Scientist: This site on the Clostridiaceae endoribonuclease YbeY mixes greasy and aromatic side chains with carboxylates. How does a minibinder cover the former without leaving the latter short of polar partners?

The target sequence is: MTKEINIFIENTYEDFKAPETESFEIAQMTKDAVAMTRYFLSKKEWVEKSCLKGYDFSLLYFDTVLTDDNHIHEINREYRQKDRPTDVITFAIFADSPPEERFIFDNEINLGEIIISLDTALSQSKDESHENKTFKDELYFLLAHGILHLLGYDHQDEDTLKEMWTIQQEMINNLGI

The starting binder is: MPKYFRLARLRHPDAPYRYVLLWRLILHVILRIYDENGRRIDQVRYPKDFTIEDVARIYAEEGYELEEL

Here is the predicted structure of the unmutated complex.
Amino acid sequence: MTKEINIFIENTYEDFKAPETESFEIAQMTKDAVAMTRYFLSKKEWVEKSCLKGYDFSLLYFDTVLTDDNHIHEINREYRQKDRPTDVITFAIFADSPPEERFIFDNEINLGEIIISLDTALSQSKDESHENKTFKDELYFLLAHGILHLLGYDHQDEDTLKEMWTIQQEMINNLGI
Amino acid sequence: MPKYFRLARLRHPDAPYRYVLLWRLILHVILRIYDENGRRIDQVRYPKDFTIEDVARIYAEEGYELEEL
């Protein structure tokens, strides 16, 4: 049976000016996020290493918020006790819960929330040492990264970092864009 | 203890009961409403200071009583 994937993306940064040819639309970004997540779910070896291992579900959902540096700094300080810029915060409510505390209602799993700074995505896309050269490439990299964190992936060493990066690139490449 | 969600039942003497599931995320509070068969019939997002007590007040105006599960 095909699993349903419901993703909500909200842009709270109303005055953000994307580079001329790199504008993005929330509706398209939402479709792309669903496609990336569906592609992830099609890979049994990836699911086996995720927080979804062993769970029966019919629906997977999560929220993504696009915001500015000031707002994400406030969140980072309040929730993570860090007073520094960051590009992505993930609130992985399912993955970070001990298995005995994981909550599922009616076979629906809420993975949590991804928060991305559009300011940081833009500035990182202009950094010549960075692999992603366009704003949209950087935004989608951060989105894929956040999705994997919600799914329980982490990168505490070089092997897991390489694994995550490889999975992220495959998810993005599957979009055909 | 999961402090990021609340689950409750809304009862009305003249209507089928409903389930409400309230998620407290960092930036959103999500209220999901299900019919008695577990089918989702509504979803609403609220500011982060929205509470299950607010749900109780809203639905009490329509004759519902809230029972947290």

Colleague: The structures and outcomes here are all model predictions, untested by experiment. Each candidate is compared with the current lead, initially the starting binder.

Scientist: Does putting glutamate in place of the binder's Tyr34 and phenylalanine in place of its Arg45 reduce binding?

Colleague: Yes, predicted binding falls sharply. On the target, Tyr34 lies against Phe105 and hydrogen-bonds to Glu108, while Arg45 touches Phe8 and forms a salt bridge with Asp63. The candidate has no reliable pose, and either substitution could be responsible.

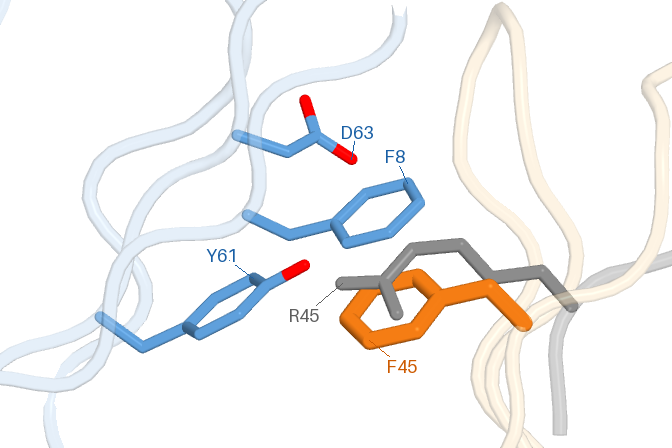
Phenylalanine in place of Arg45 near target Phe8, Tyr61 and Asp63, with the old side chain gray, the new orange and target residues blue. These views use one predicted model apiece and draw its polar contacts as dashes; some don't hold up in repeat predictions, and the text doesn't count them.

Scientist: Rate glutamate in place of Gln43: helps, hurts, or neutral?

Colleague: It helps in the prediction and joins the current lead. Neither side chain makes lasting target contact from this strand. Binder Leu25 gains contact with target Ile93, and binder His28 with target Asp63 and Val65, so the effect may be indirect.

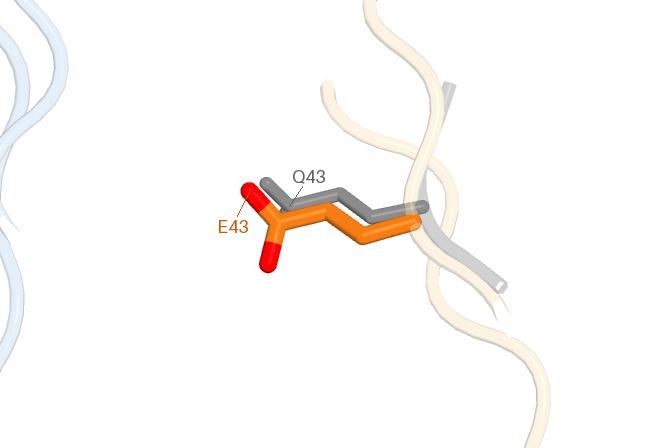
Glutamate in place of Gln43, with no target residue near enough to draw.

Scientist: With arginine in place of Leu7 and valine in place of Ile26, do we lose affinity?

Colleague: Yes, predicted affinity falls steeply. Position 7, on the first strand, trades target Phe105 for Phe103, bringing charge to an aromatic patch. In the binder's loop, Val26 keeps target Tyr79 and Phe91 but loses Ile115. Their effects cannot be separated here.

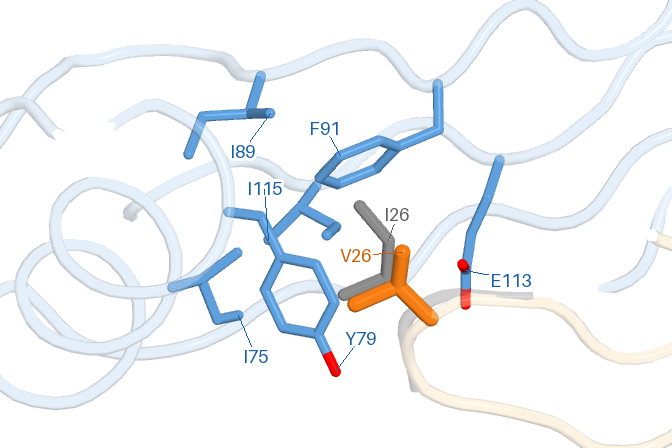
Valine in place of Ile26 near target Tyr79, Phe91 and Ile115.

Scientist: Would you expect valine in place of Leu27 to destabilise the complex?

Colleague: No, the complex is likely stabilised, and this becomes the current lead. Val27 gives up the target's helix residues His71 and Ile75 but keeps Val65, Ile115 and the backbone hydrogen bond to Glu113. Binder Ile26 now reaches Ile75, so a smaller neighbour may let the loop settle better.

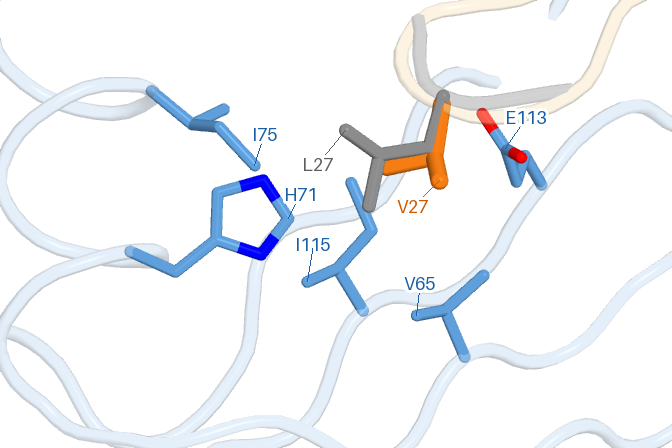
Valine in place of Leu27 near target Val65, His71, Ile75 and Ile115.

Scientist: Does tyrosine in place of Phe5 reduce binding?

Colleague: No, predicted binding holds, and the current lead stays. Either ring rests on target Phe103, and the added hydroxyl finds no target partner.

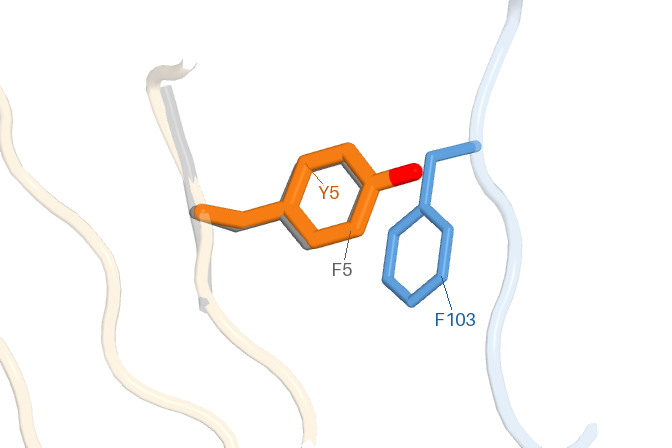
Tyrosine in place of Phe5 beside target Phe103.

Scientist: How would you rate histidine in place of Ile26?

Colleague: It is predicted to hurt. His26 adds a hydrogen bond to target Glu113 but loses Ile75 and Ile115, while binder Leu25 leaves target Phe91 and Ile93. A polar ring probably suits this greasy hollow less than an aliphatic side chain.

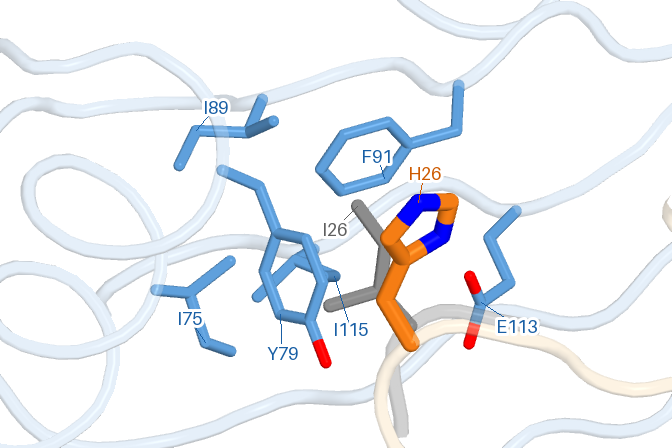
Histidine in place of Ile26 near target Ile75, Phe91, Glu113 and Ile115.

Scientist: If we put arginine in place of Pro2 and tyrosine in place of Phe5, do we lose affinity?

Colleague: No, modelled affinity is kept, and neither is adopted. Pro2 has no steady partner, whereas Arg2 hydrogen-bonds to target Ser97 and pairs with Glu101. Tyr5 stays on target Phe103. Water may compete for those new polar contacts, cancelling their value.

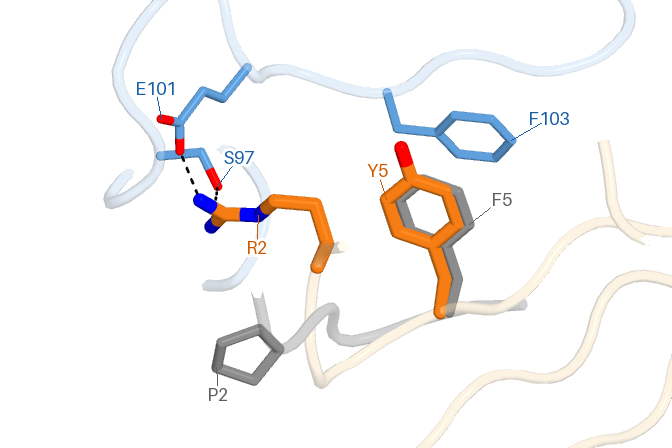
Arginine in place of Pro2 and tyrosine in place of Phe5 near target Ser97, Glu101 and Phe103.

Scientist: Would leucine in place of Phe5 destabilise the complex?

Colleague: No, stability likely stays the same, so we keep Phe5. Leucine also meets target Phe103, suggesting that hydrophobic contact is enough here, with or without a ring.

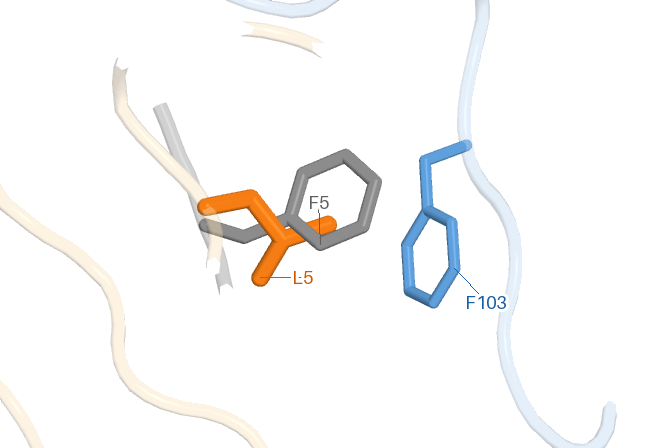
Leucine in place of Phe5 beside target Phe103.

Scientist: Does histidine in place of Gly38 reduce binding?

Colleague: No, computed binding holds, and the current lead is unchanged. This loop glycine only grazes target Asp106, while histidine rests against it and forms a hydrogen bond. That gain may be offset by losing glycine's backbone freedom.

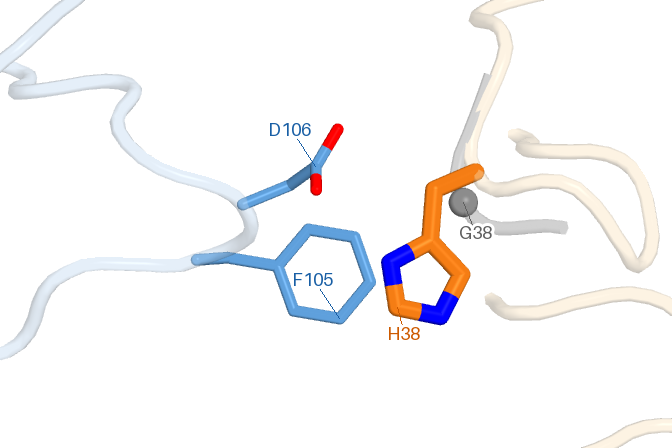
Histidine in place of Gly38 near target Phe105 and Asp106.

Scientist: Rate phenylalanine in place of Arg45 on its own.

Colleague: It hurts badly in the prediction. Again no dependable pose emerges, so this substitution suffices without changing Tyr34. A ring might suit target Phe8, but it cannot replace the salt bridge to Asp63.

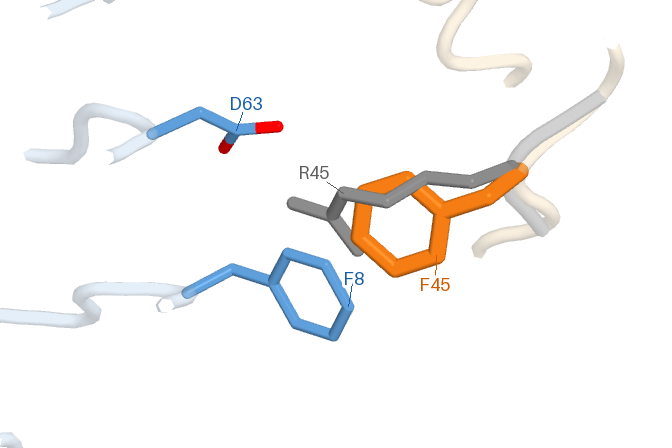
Phenylalanine in place of Arg45, laid onto the earlier design's pose near target Phe8 and Asp63.

Scientist: With arginine in place of Pro2 and valine in place of Ile26, do we lose affinity?

Colleague: No, we gain predicted affinity, and both enter the current lead. Val26 retains isoleucine's contacts, including target Ile75 and Ile115. Arg2 has no steady partner this time, but binder Met1 settles against target Ile93 and Phe94, with a backbone hydrogen bond to Ser97. Neither substitution can take sole credit. Valine's earlier setback may reflect the accompanying Arg7, or having leucine at 27.

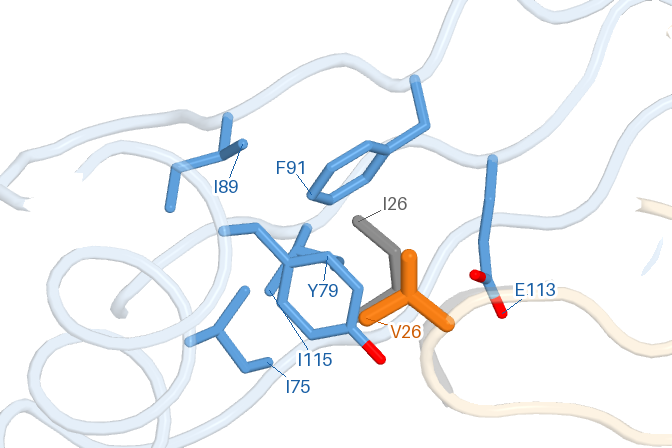
Valine in place of Ile26 near target Ile75, Tyr79, Phe91 and Ile115.

Scientist: Would you expect lysine in place of Arg45 to destabilise the complex?

Colleague: Yes, it is likely much less stable. Lysine keeps the charge and touches target Phe8, but the salt bridge to Asp63 disappears. Arginine's longer reach and forked guanidinium group probably matter.

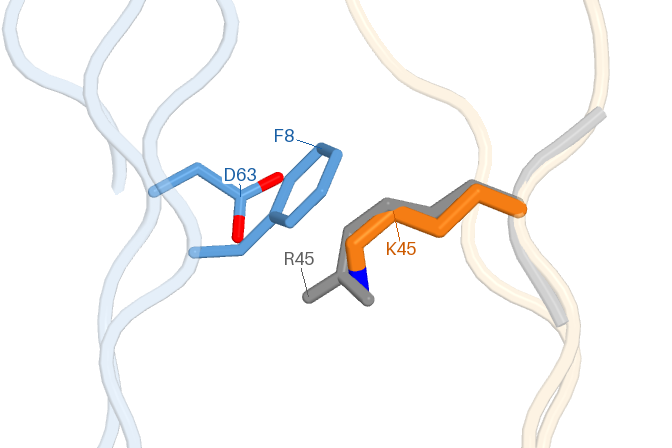
Lysine in place of Arg45 near target Phe8 and Asp63.

Scientist: Does leucine in place of Phe5, with phenylalanine in place of Val27, reduce binding?

Colleague: Yes, greatly, according to the prediction. Leu5 still meets target Phe103. Phe27 reaches target Ile75, as leucine did, while binder His28 loses target Val65. Since Leu5 was neutral earlier, I suspect bulk at 27, though that substitution is not isolated.

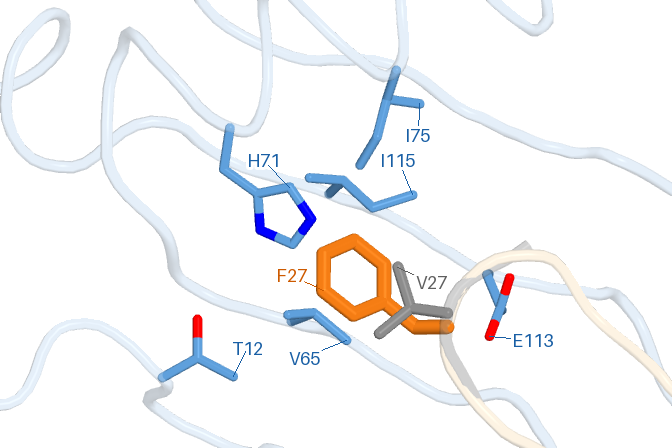
Phenylalanine in place of Val27 near target Val65, His71, Ile75 and Ile115.

Scientist: Rate phenylalanine in place of Leu21 together with glutamate in place of Arg32.

Colleague: The pair is predicted to hurt. On the second strand, Phe21 adds target Phe105 to leucine's contact with Phe103, but binder Leu7 loses hold of those rings. On the third, Glu32 keeps the hydrogen bond to target Tyr61 but loses the salt bridge to Glu108.

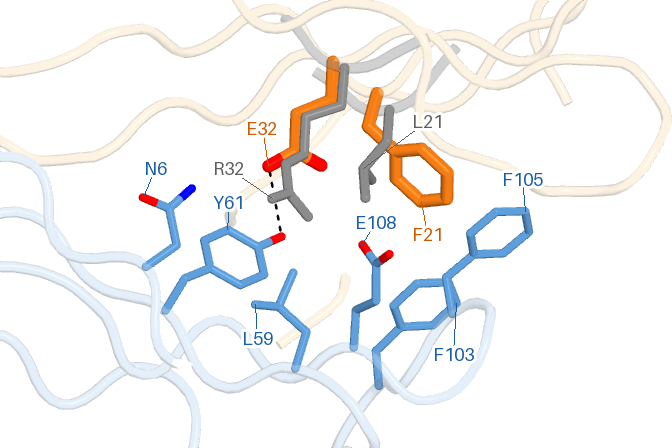
Glutamate in place of Arg32 and phenylalanine in place of Leu21 near target Tyr61, Phe103, Phe105 and Glu108.

Scientist: With only phenylalanine in place of Leu21, do we lose affinity?

Colleague: Yes, predicted affinity drops sharply. Phe21 again spans target Phe103 and Phe105 at the expense of binder Leu7, and binder Trp23 also loses Phe103. The ring seems to crowd its neighbours out. The contacts do not explain why the loss is milder with Glu32.

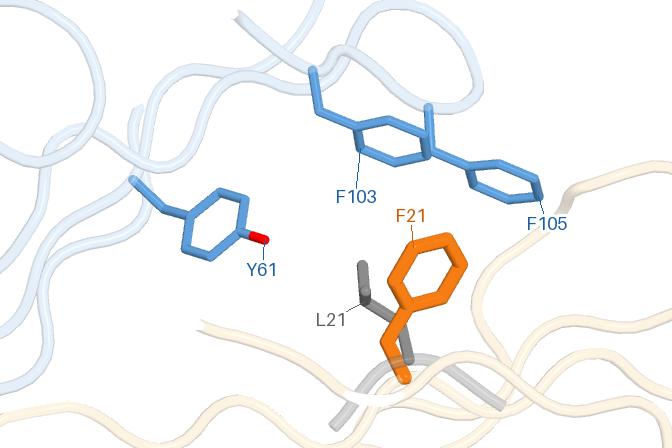
Phenylalanine in place of Leu21 near target Tyr61, Phe103 and Phe105.

Scientist: Which design comes out best overall?

Colleague: The one carrying Arg2, Val26, Val27 and Glu43. It has a confidently modelled interface and is predicted to bind far better than the starting binder.

Its sequence is: MRKYFRLARLRHPDAPYRYVLLWRLVVHVILRIYDENGRRIDEVRYPKDFTIEDVARIYAEEGYELEEL

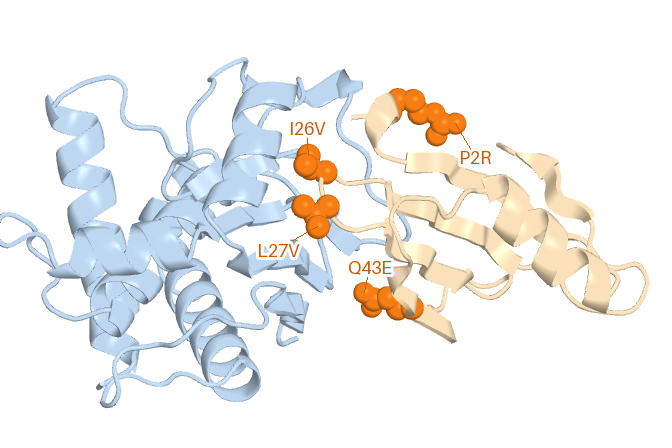
The final complex, with the target pale blue, the binder pale orange and side chains that differ from the start as orange spheres.

Scientist: So what does this target want from a binder?

Colleague: The predictions favor compact aliphatic side chains at binder positions 26 and 27, against target Val65, Ile75, Phe91 and Ile115, with backbone hydrogen bonds to Glu113. They favor arginine specifically at 45, for target Asp63, and leucine over phenylalanine at 21, sharing the target's Phe103 and Phe105 patch with binder Leu7. Position 5 accepts leucine or an aromatic ring, and glutamate suits 43.

Binder Trp23, His28, Arg32 and Tyr34 supply polar partners for target Tyr61, Glu10, Asp63 and Glu108, though none is varied alone. The predictions argue against histidine at 26, probably against bulk at 27 or charge at 7, and against assuming that an extra hydrogen bond brings tighter binding.